Substitutions in a minibinder against a BrnT family toxin

The target is a bacterial BrnT family toxin.

Target sequence: MQFSSFQWDAGNWPKCGAHGLTKQEIEAVFHAGPGIAPDLKHSASEIRQIAVGRASNGRPVFIAFVLRRIDRMILVRPVSARYMHAKEAKRYETQSSNS

Starting minibinder sequence: DLADEYEELRKAGGPPGAPAQYVIAKLAIKLMRIANQPGKEEKVEKVRKMIEKVAKKMPPEERKEFLEIMKDLIELVLSQ

Modelled complex:
């Protein structure tokens, strides 16, 4: 019996993968212990979070996600995922090494 | 300290549920990772301490819902 922590359906996939990340790559970021920050920009109907980490190929990524409570479970629902641009990646590397 | 982060977000004045949702997200992802590791009980006990510390900062109704959610997640992790 495996613990399942992700929600994927027609509402978020393949849209979430539009920038070239696969479901497996996105899930791997969460399993690797990403940095988490709230998305406090103009809120939509759901409160979003940002996960920052690395894809399996080592490249830094941004993943926007929401939490869904279904029955007694909390699922991670990714809504967009992309590799960081060069400036973003440099800032990420500096912040993570400074700690 | 997650409890300090919660309070900072509360002071920032954003959407009313955002601080709790942020904390739930961080703890849920930590518990998800623990489910795949040996020594789950010891690691879960460290998370319980984090949960207790944050819960003390929450208003009563928010605290009740938060604790219910965390209890359900811990039960799932330990049942794996």
């Amino acid at each position: 019996m495996q613990f399942s922590s992700f929600q994927w359906d027609a509402g978020n996939w393949p849209k979430c993968g539009a920038h070239g990340l696969t479901k497996q790559e996105i899930e791997a970021v969460f399993h690797a212990g990403p940095g988490i920050a709230p998305d406090l920009k103009h809120s939509a109907s759901e409160i979003r979070q940002i996960a920052v980490g690395r894809a399996s190929n080592g490249r830094p990524v941004f993943i926007a996600f929401v939490l869904r409570r279904i029955d007694r479970m909390i699922l991670v629902r990714p809504v967009s995922a992309r590799y960081m641009h060069a400036k973003e990646a440099k800032r990420y590397e500096t912040q993570s090494s400074n700690s | 300290d997650l409890a300090d982060e919660y309070e900072e977000l509360r002071k920032a004045g954003g959407p009313p549920g955002a601080p709790a949702q942020y904390v739930i997200a961080k703890l849920a992802i930590k518990l998800m990772r623990i489910a795949n590791q040996p020594g789950k009980e010891e690691k879960v006990e460290k998370v319980r301490k984090m949960i207790e510390k944050v819960a003390k900062k929450m208003p009563p109704e928010e605290r009740k819902e938060f604790l219910e959610i965390m209890k359900d997640l811990i039960e799932l992790v330990l049942s794996q």

All structures and outcomes here are computed predictions, and none has been confirmed by experiment.

The starting design is the first reference. The first variant puts tyrosine in place of Leu73, which sits in binder helix 4 against the target's Ile74. It is predicted to bind far more weakly and is dropped. No reliable placement on the target emerges, but one possibility is that the aromatic ring needs more room than the site offers.

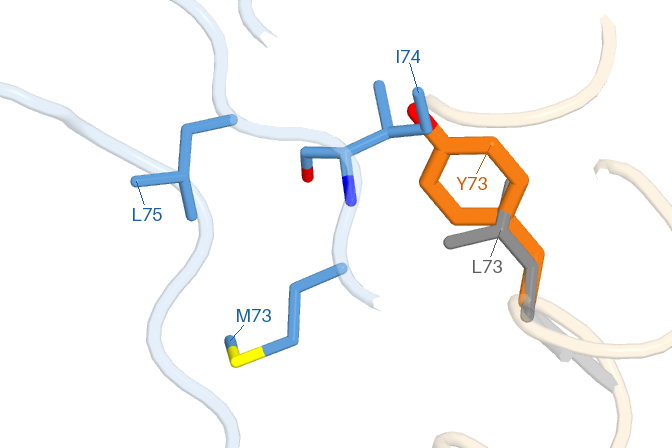
Tyrosine (orange) in place of Leu73 (gray), overlaid on the reference pose, with target Met73, Ile74 and Leu75 in blue. These views use one predicted model apiece and draw its polar contacts as dashes; the text counts only contacts that most of the models share.

Next, methionine takes the place of Gln80, the binder's terminal residue, which rests on the target's Phe3. Predicted binding is much weaker, so glutamine stays. The modelled complex is too uncertain to show why, though a polar side chain may suit an exposed chain end better than a hydrophobic one.

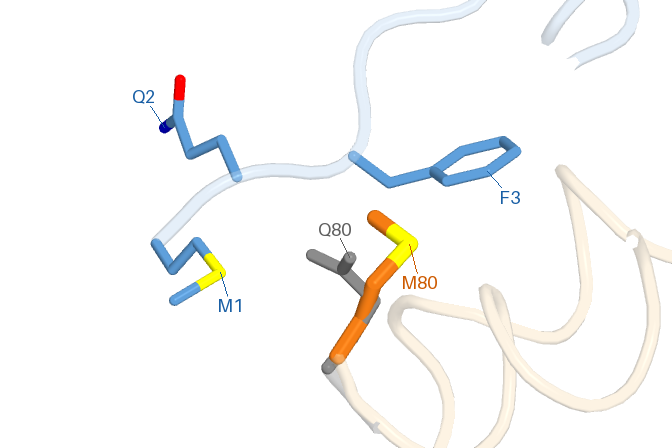
Methionine in place of Gln80, overlaid on the reference pose, with target Met1, Gln2 and Phe3.

In binder helix 2, methionine replaces Ile29, which lies against a hydrophobic patch of target Phe30, Pro34, Ile36 and Phe65. This variant is predicted to bind more weakly and is set aside. Methionine keeps the rest of the patch but misses Phe65. Elsewhere, binder Ala25 loses target Leu67, binder Met32 loses target Phe6, and binder Arg33 loses its hydrogen bond to the backbone of target His31. Branched isoleucine probably seats the helix better than the longer, more flexible methionine.

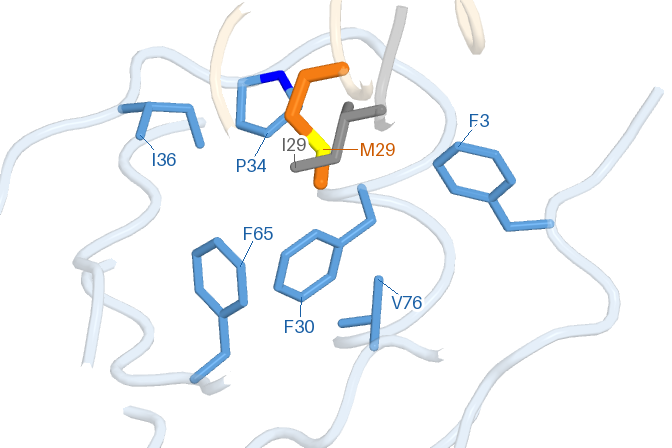
Methionine in place of Ile29, with target Phe30, Pro34, Ile36 and Phe65.

Another variant has lysine in place of Leu73, the binder's neighbor of target Ile74. It is expected to bind far more weakly, leaving the reference unchanged. Its position on the target is unresolved, but a long, charged side chain would plausibly be hard to accommodate beside a hydrophobic isoleucine.

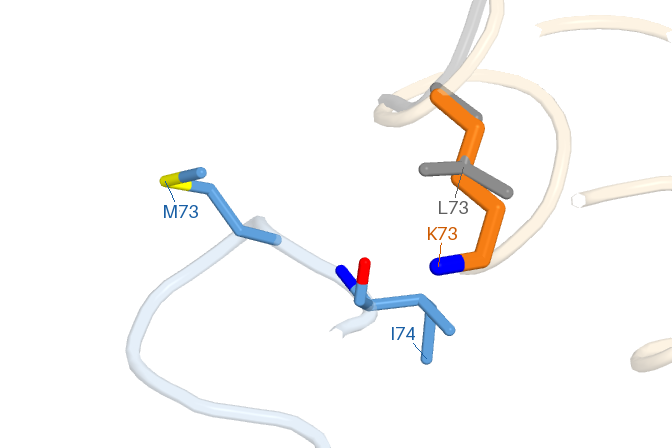
Lysine in place of Leu73, overlaid on the reference pose, with target Met73 and Ile74.

Tyrosine in place of Ala35 alters a helix 2 residue that touches the target's Phe3. Predicted binding is about the same, and alanine is retained. The tyrosine also meets Phe3 and finds no other partner, suggesting that there is room here for a ring but little to gain from one.

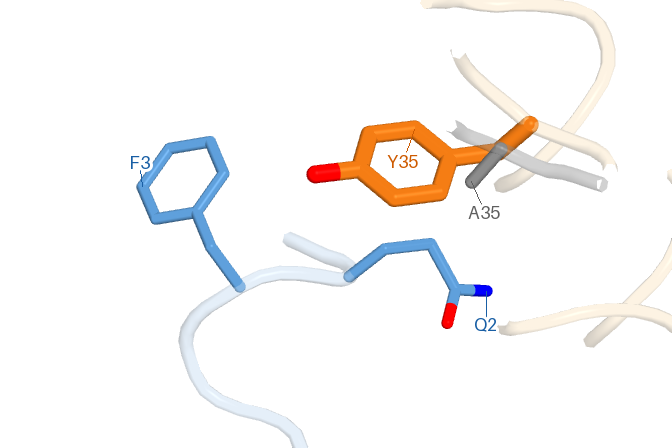
Tyrosine in place of Ala35, with target Gln2 and Phe3.

On helix 4, glutamine replaces Asp72, which forms salt bridges with the target's Arg69 and Arg72. The variant is predicted to bind much more weakly and is discarded. There is no dependable structure to inspect, but the likely cost is the lost charge, since a neutral amide cannot form salt bridges with these arginines.

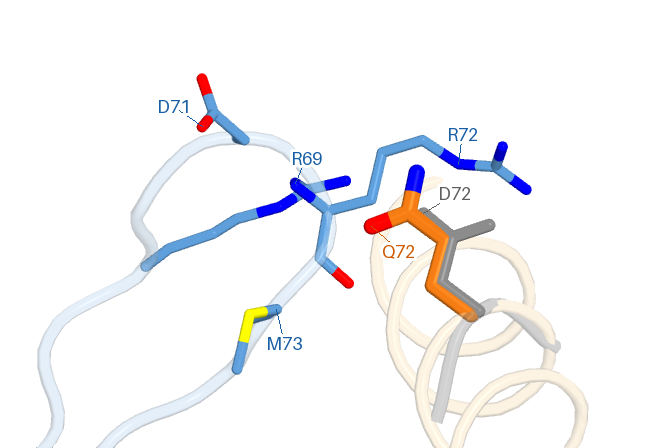
Glutamine in place of Asp72, overlaid on the reference pose, with target Arg69, Asp71, Arg72 and Met73.

One turn along that helix, asparagine takes the place of Leu76, which makes hydrophobic contact with target Phe3 and Met73. This variant is predicted to bind more tightly and becomes the reference. Asn76 trades those contacts for a hydrogen bond to the backbone of target Arg72. A well-placed polar bond is apparently worth more here than the packing that leucine supplies.

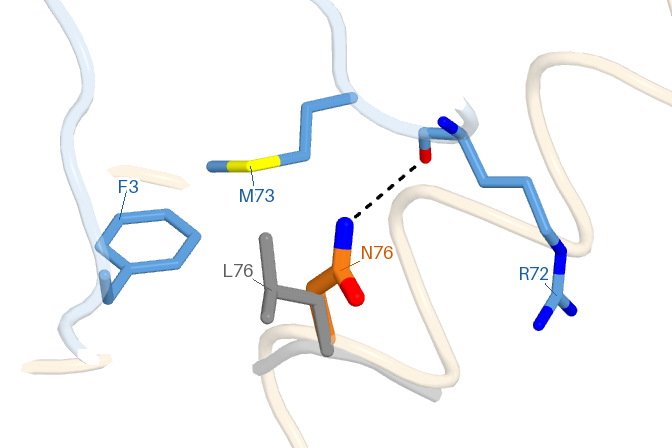
Asparagine in place of Leu76, with target Phe3, Arg72 and Met73.

With Asn76 carried forward, lysine replaces Gly17, a binder loop residue that only grazes the target's Ile47. Computed binding is essentially unchanged, so glycine remains. The lysine makes no consistent contact with the target and probably points into solvent.

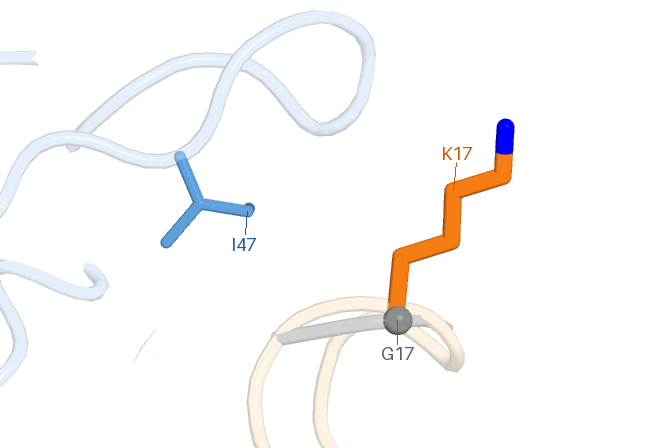
Lysine in place of Gly17, with target Ile47.

Serine in place of Glu68 changes a helix 4 residue in marginal contact with target Arg69. The variant is predicted to bind about as tightly as the reference and is not adopted. Serine's contact with Arg69 is similarly faint, which suggests that this negative charge is dispensable, unlike that of binder Asp72.

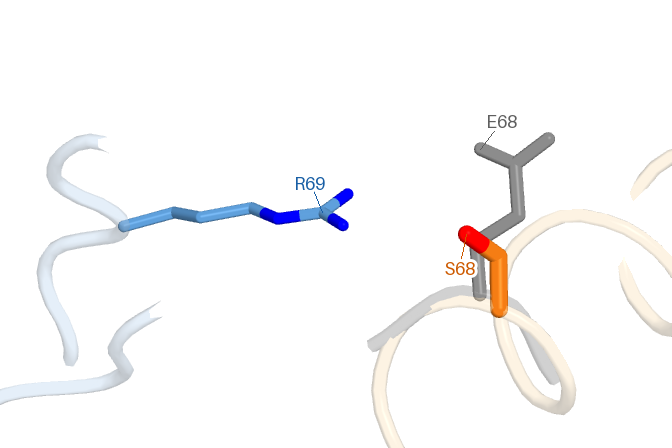
Serine in place of Glu68, with target Arg69.

The next variant puts alanine in place of the binder's Leu73, which leans on target Ile74. Predicted binding is tighter, and this design, with both Ala73 and Asn76, becomes the reference. Ala73 hardly reaches Ile74, but Ala28 in binder helix 2 now settles against it. A smaller side chain may let the binder close in around Ile74. Limited space would also fit the results for tyrosine and lysine, although both of those variants have leucine at binder position 76.

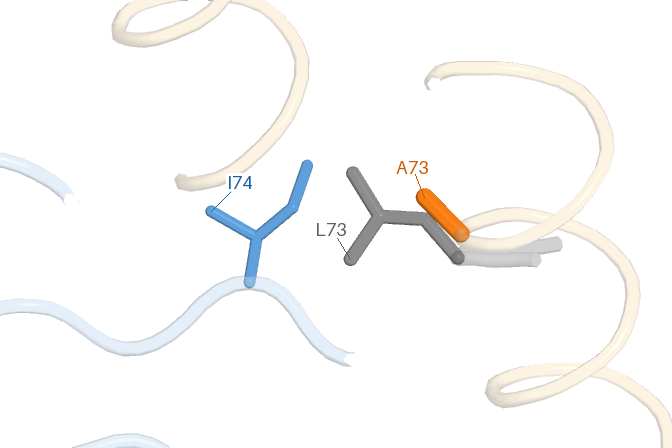
Alanine in place of Leu73, with target Ile74.

On this reference, serine again replaces binder Glu68, which still only brushes target Arg69. Predicted binding stays about level, and glutamate is kept. This time Ser68 hydrogen bonds to Arg69, and binder Glu65 gains a salt bridge with the same arginine. These gains do not explain the flat outcome, though they may simply offset the removal of a negative charge.

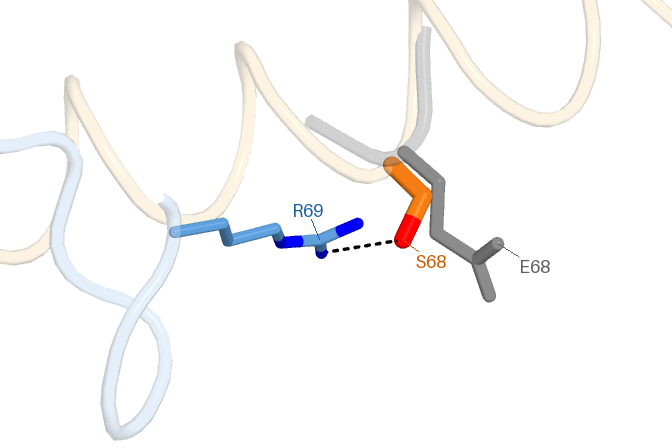
Serine in place of Glu68, shown beside target Arg69.

In helix 2, phenylalanine takes the place of Tyr22, which lies across the target's Ile36, Ala37 and Pro38. Modelled binding is comparable, so the reference stands. Phenylalanine covers the same residues, implying that the ring does the work and the hydroxyl adds little.

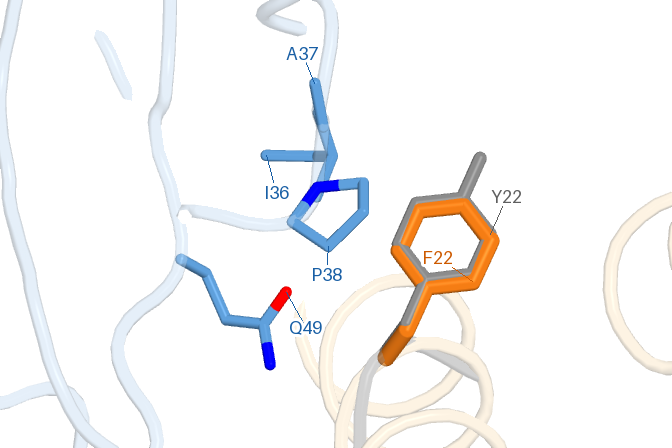
Phenylalanine in place of Tyr22, with target Ile36, Ala37, Pro38 and Gln49.

Glutamate in place of Arg33 reverses the charge of a helix 2 residue that hydrogen bonds to the backbone of target His31 and lies along His31 and Gly33. The variant is predicted to bind more weakly, and arginine stays. Glu33 merely skims target His31, Ala32 and Gly33, without the hydrogen bond. The likely reason is that glutamate is shorter and cannot donate a hydrogen bond to a backbone carbonyl.

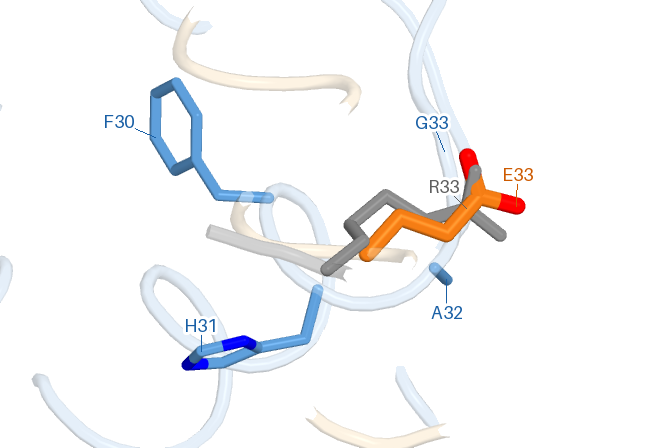
Glutamate in place of Arg33, with target Phe30, His31, Ala32 and Gly33.

Valine then replaces Ala25, where helix 2 meets the target's Gln49, Phe65 and Leu67. This variant is expected to bind far more weakly and is rejected. Valine keeps those partners and adds target Ile36, while binder Asn76 picks up target Phe3. However, binder Tyr22 loses target Ala37, and binder Ile29 loses target Phe65. The added bulk seems to act as a wedge, gaining contact for itself while displacing its neighbors.

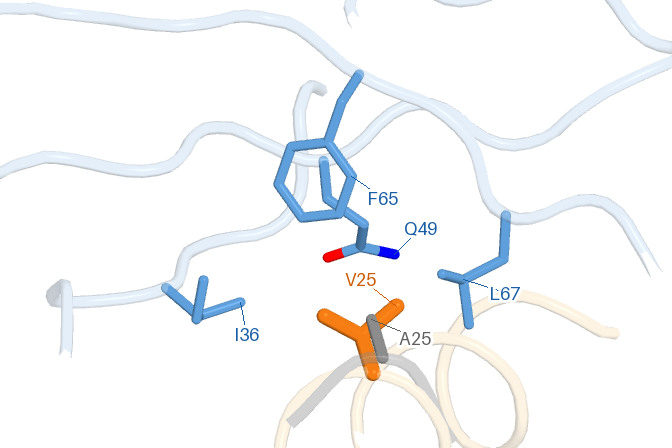
Valine in place of Ala25, with target Ile36, Gln49, Phe65 and Leu67.

Back on helix 4, lysine takes the place of Glu68, which lightly touches target Arg69. Predicted binding is far weaker, so glutamate is retained. The variant has no trustworthy modelled position. Since neutral serine is tolerated, the probable cause is the added positive charge, which would repel Arg69.

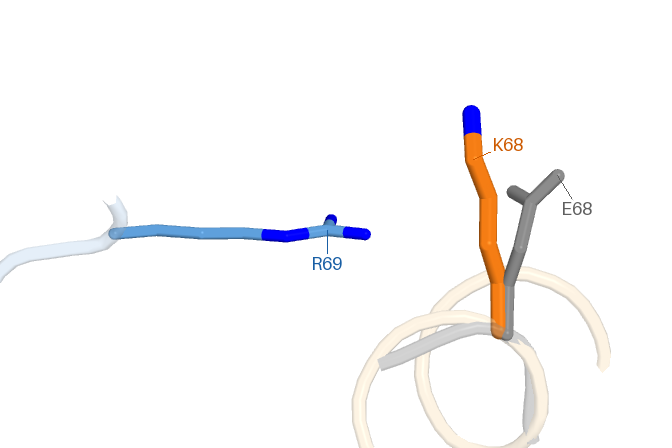
Lysine in place of Glu68, overlaid on the reference pose, with target Arg69.

Aspartate in place of Asn76 alters the binder residue that hydrogen bonds to the backbone of target Arg72. The variant is predicted to bind more weakly, and asparagine remains. Asp76 rests against target Met73 and lacks the hydrogen bond. The two side chains are similar in size, so the amide's ability to donate a hydrogen bond, which both aspartate and leucine lack, probably makes the difference.

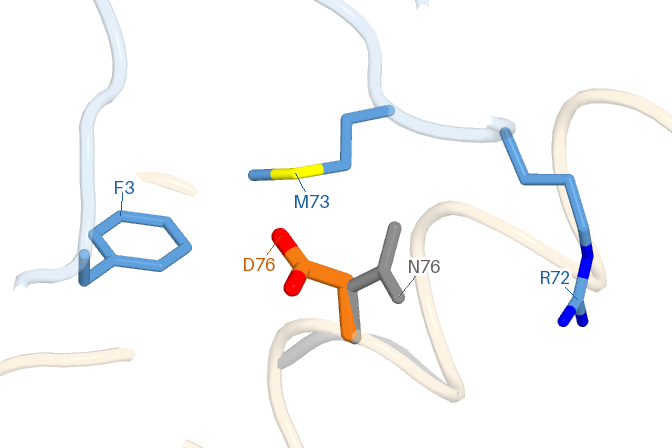
Aspartate in place of Asn76, with target Phe3, Arg72 and Met73.

The best design overall has alanine in place of Leu73 and asparagine in place of Leu76. It is predicted to bind far more tightly than the starting design, with a confidently modelled interface.

Final sequence: DLADEYEELRKAGGPPGAPAQYVIAKLAIKLMRIANQPGKEEKVEKVRKMIEKVAKKMPPEERKEFLEIMKDAIENVLSQ

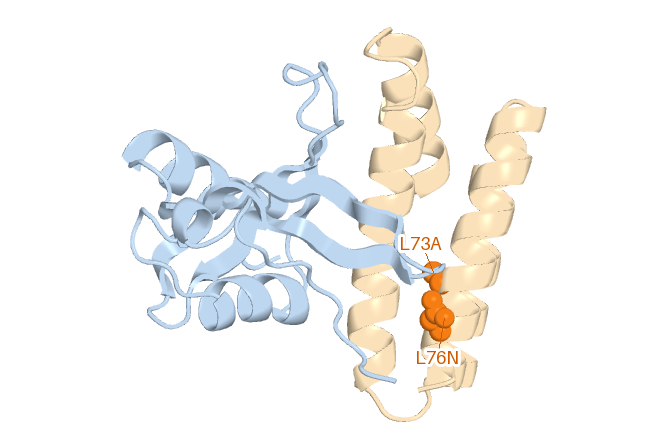
The final complex, with the target in pale blue, the binder in pale orange, and the binder's Ala73 and Asn76 side chains as orange spheres.

Against this target, the predictions favor a closely fitted helix 2. That means an aromatic ring at binder position 22 over target Ile36 to Pro38, a small alanine at 25, isoleucine at 29 in the patch around target Phe30 and Phe65, and arginine at 33 to reach the backbone of target His31. Binder Met32 also makes broad contact, although no variant tests it.

On helix 4, they favor a negative charge at position 72 for target Arg69 and Arg72, accompanied by the salt bridge from binder Glu75 to Arg72. They also favor a small residue at 73 beside target Ile74, and a hydrogen bond donor such as asparagine at 76. Beyond the helix, glutamine is preferred to methionine at 80.

The predictions argue against extra bulk at binder positions 25 and 73, methionine at 29, acidic residues at 33 and 76, loss of charge at 72, and a positive charge at 68, where the binder faces the target's Arg69.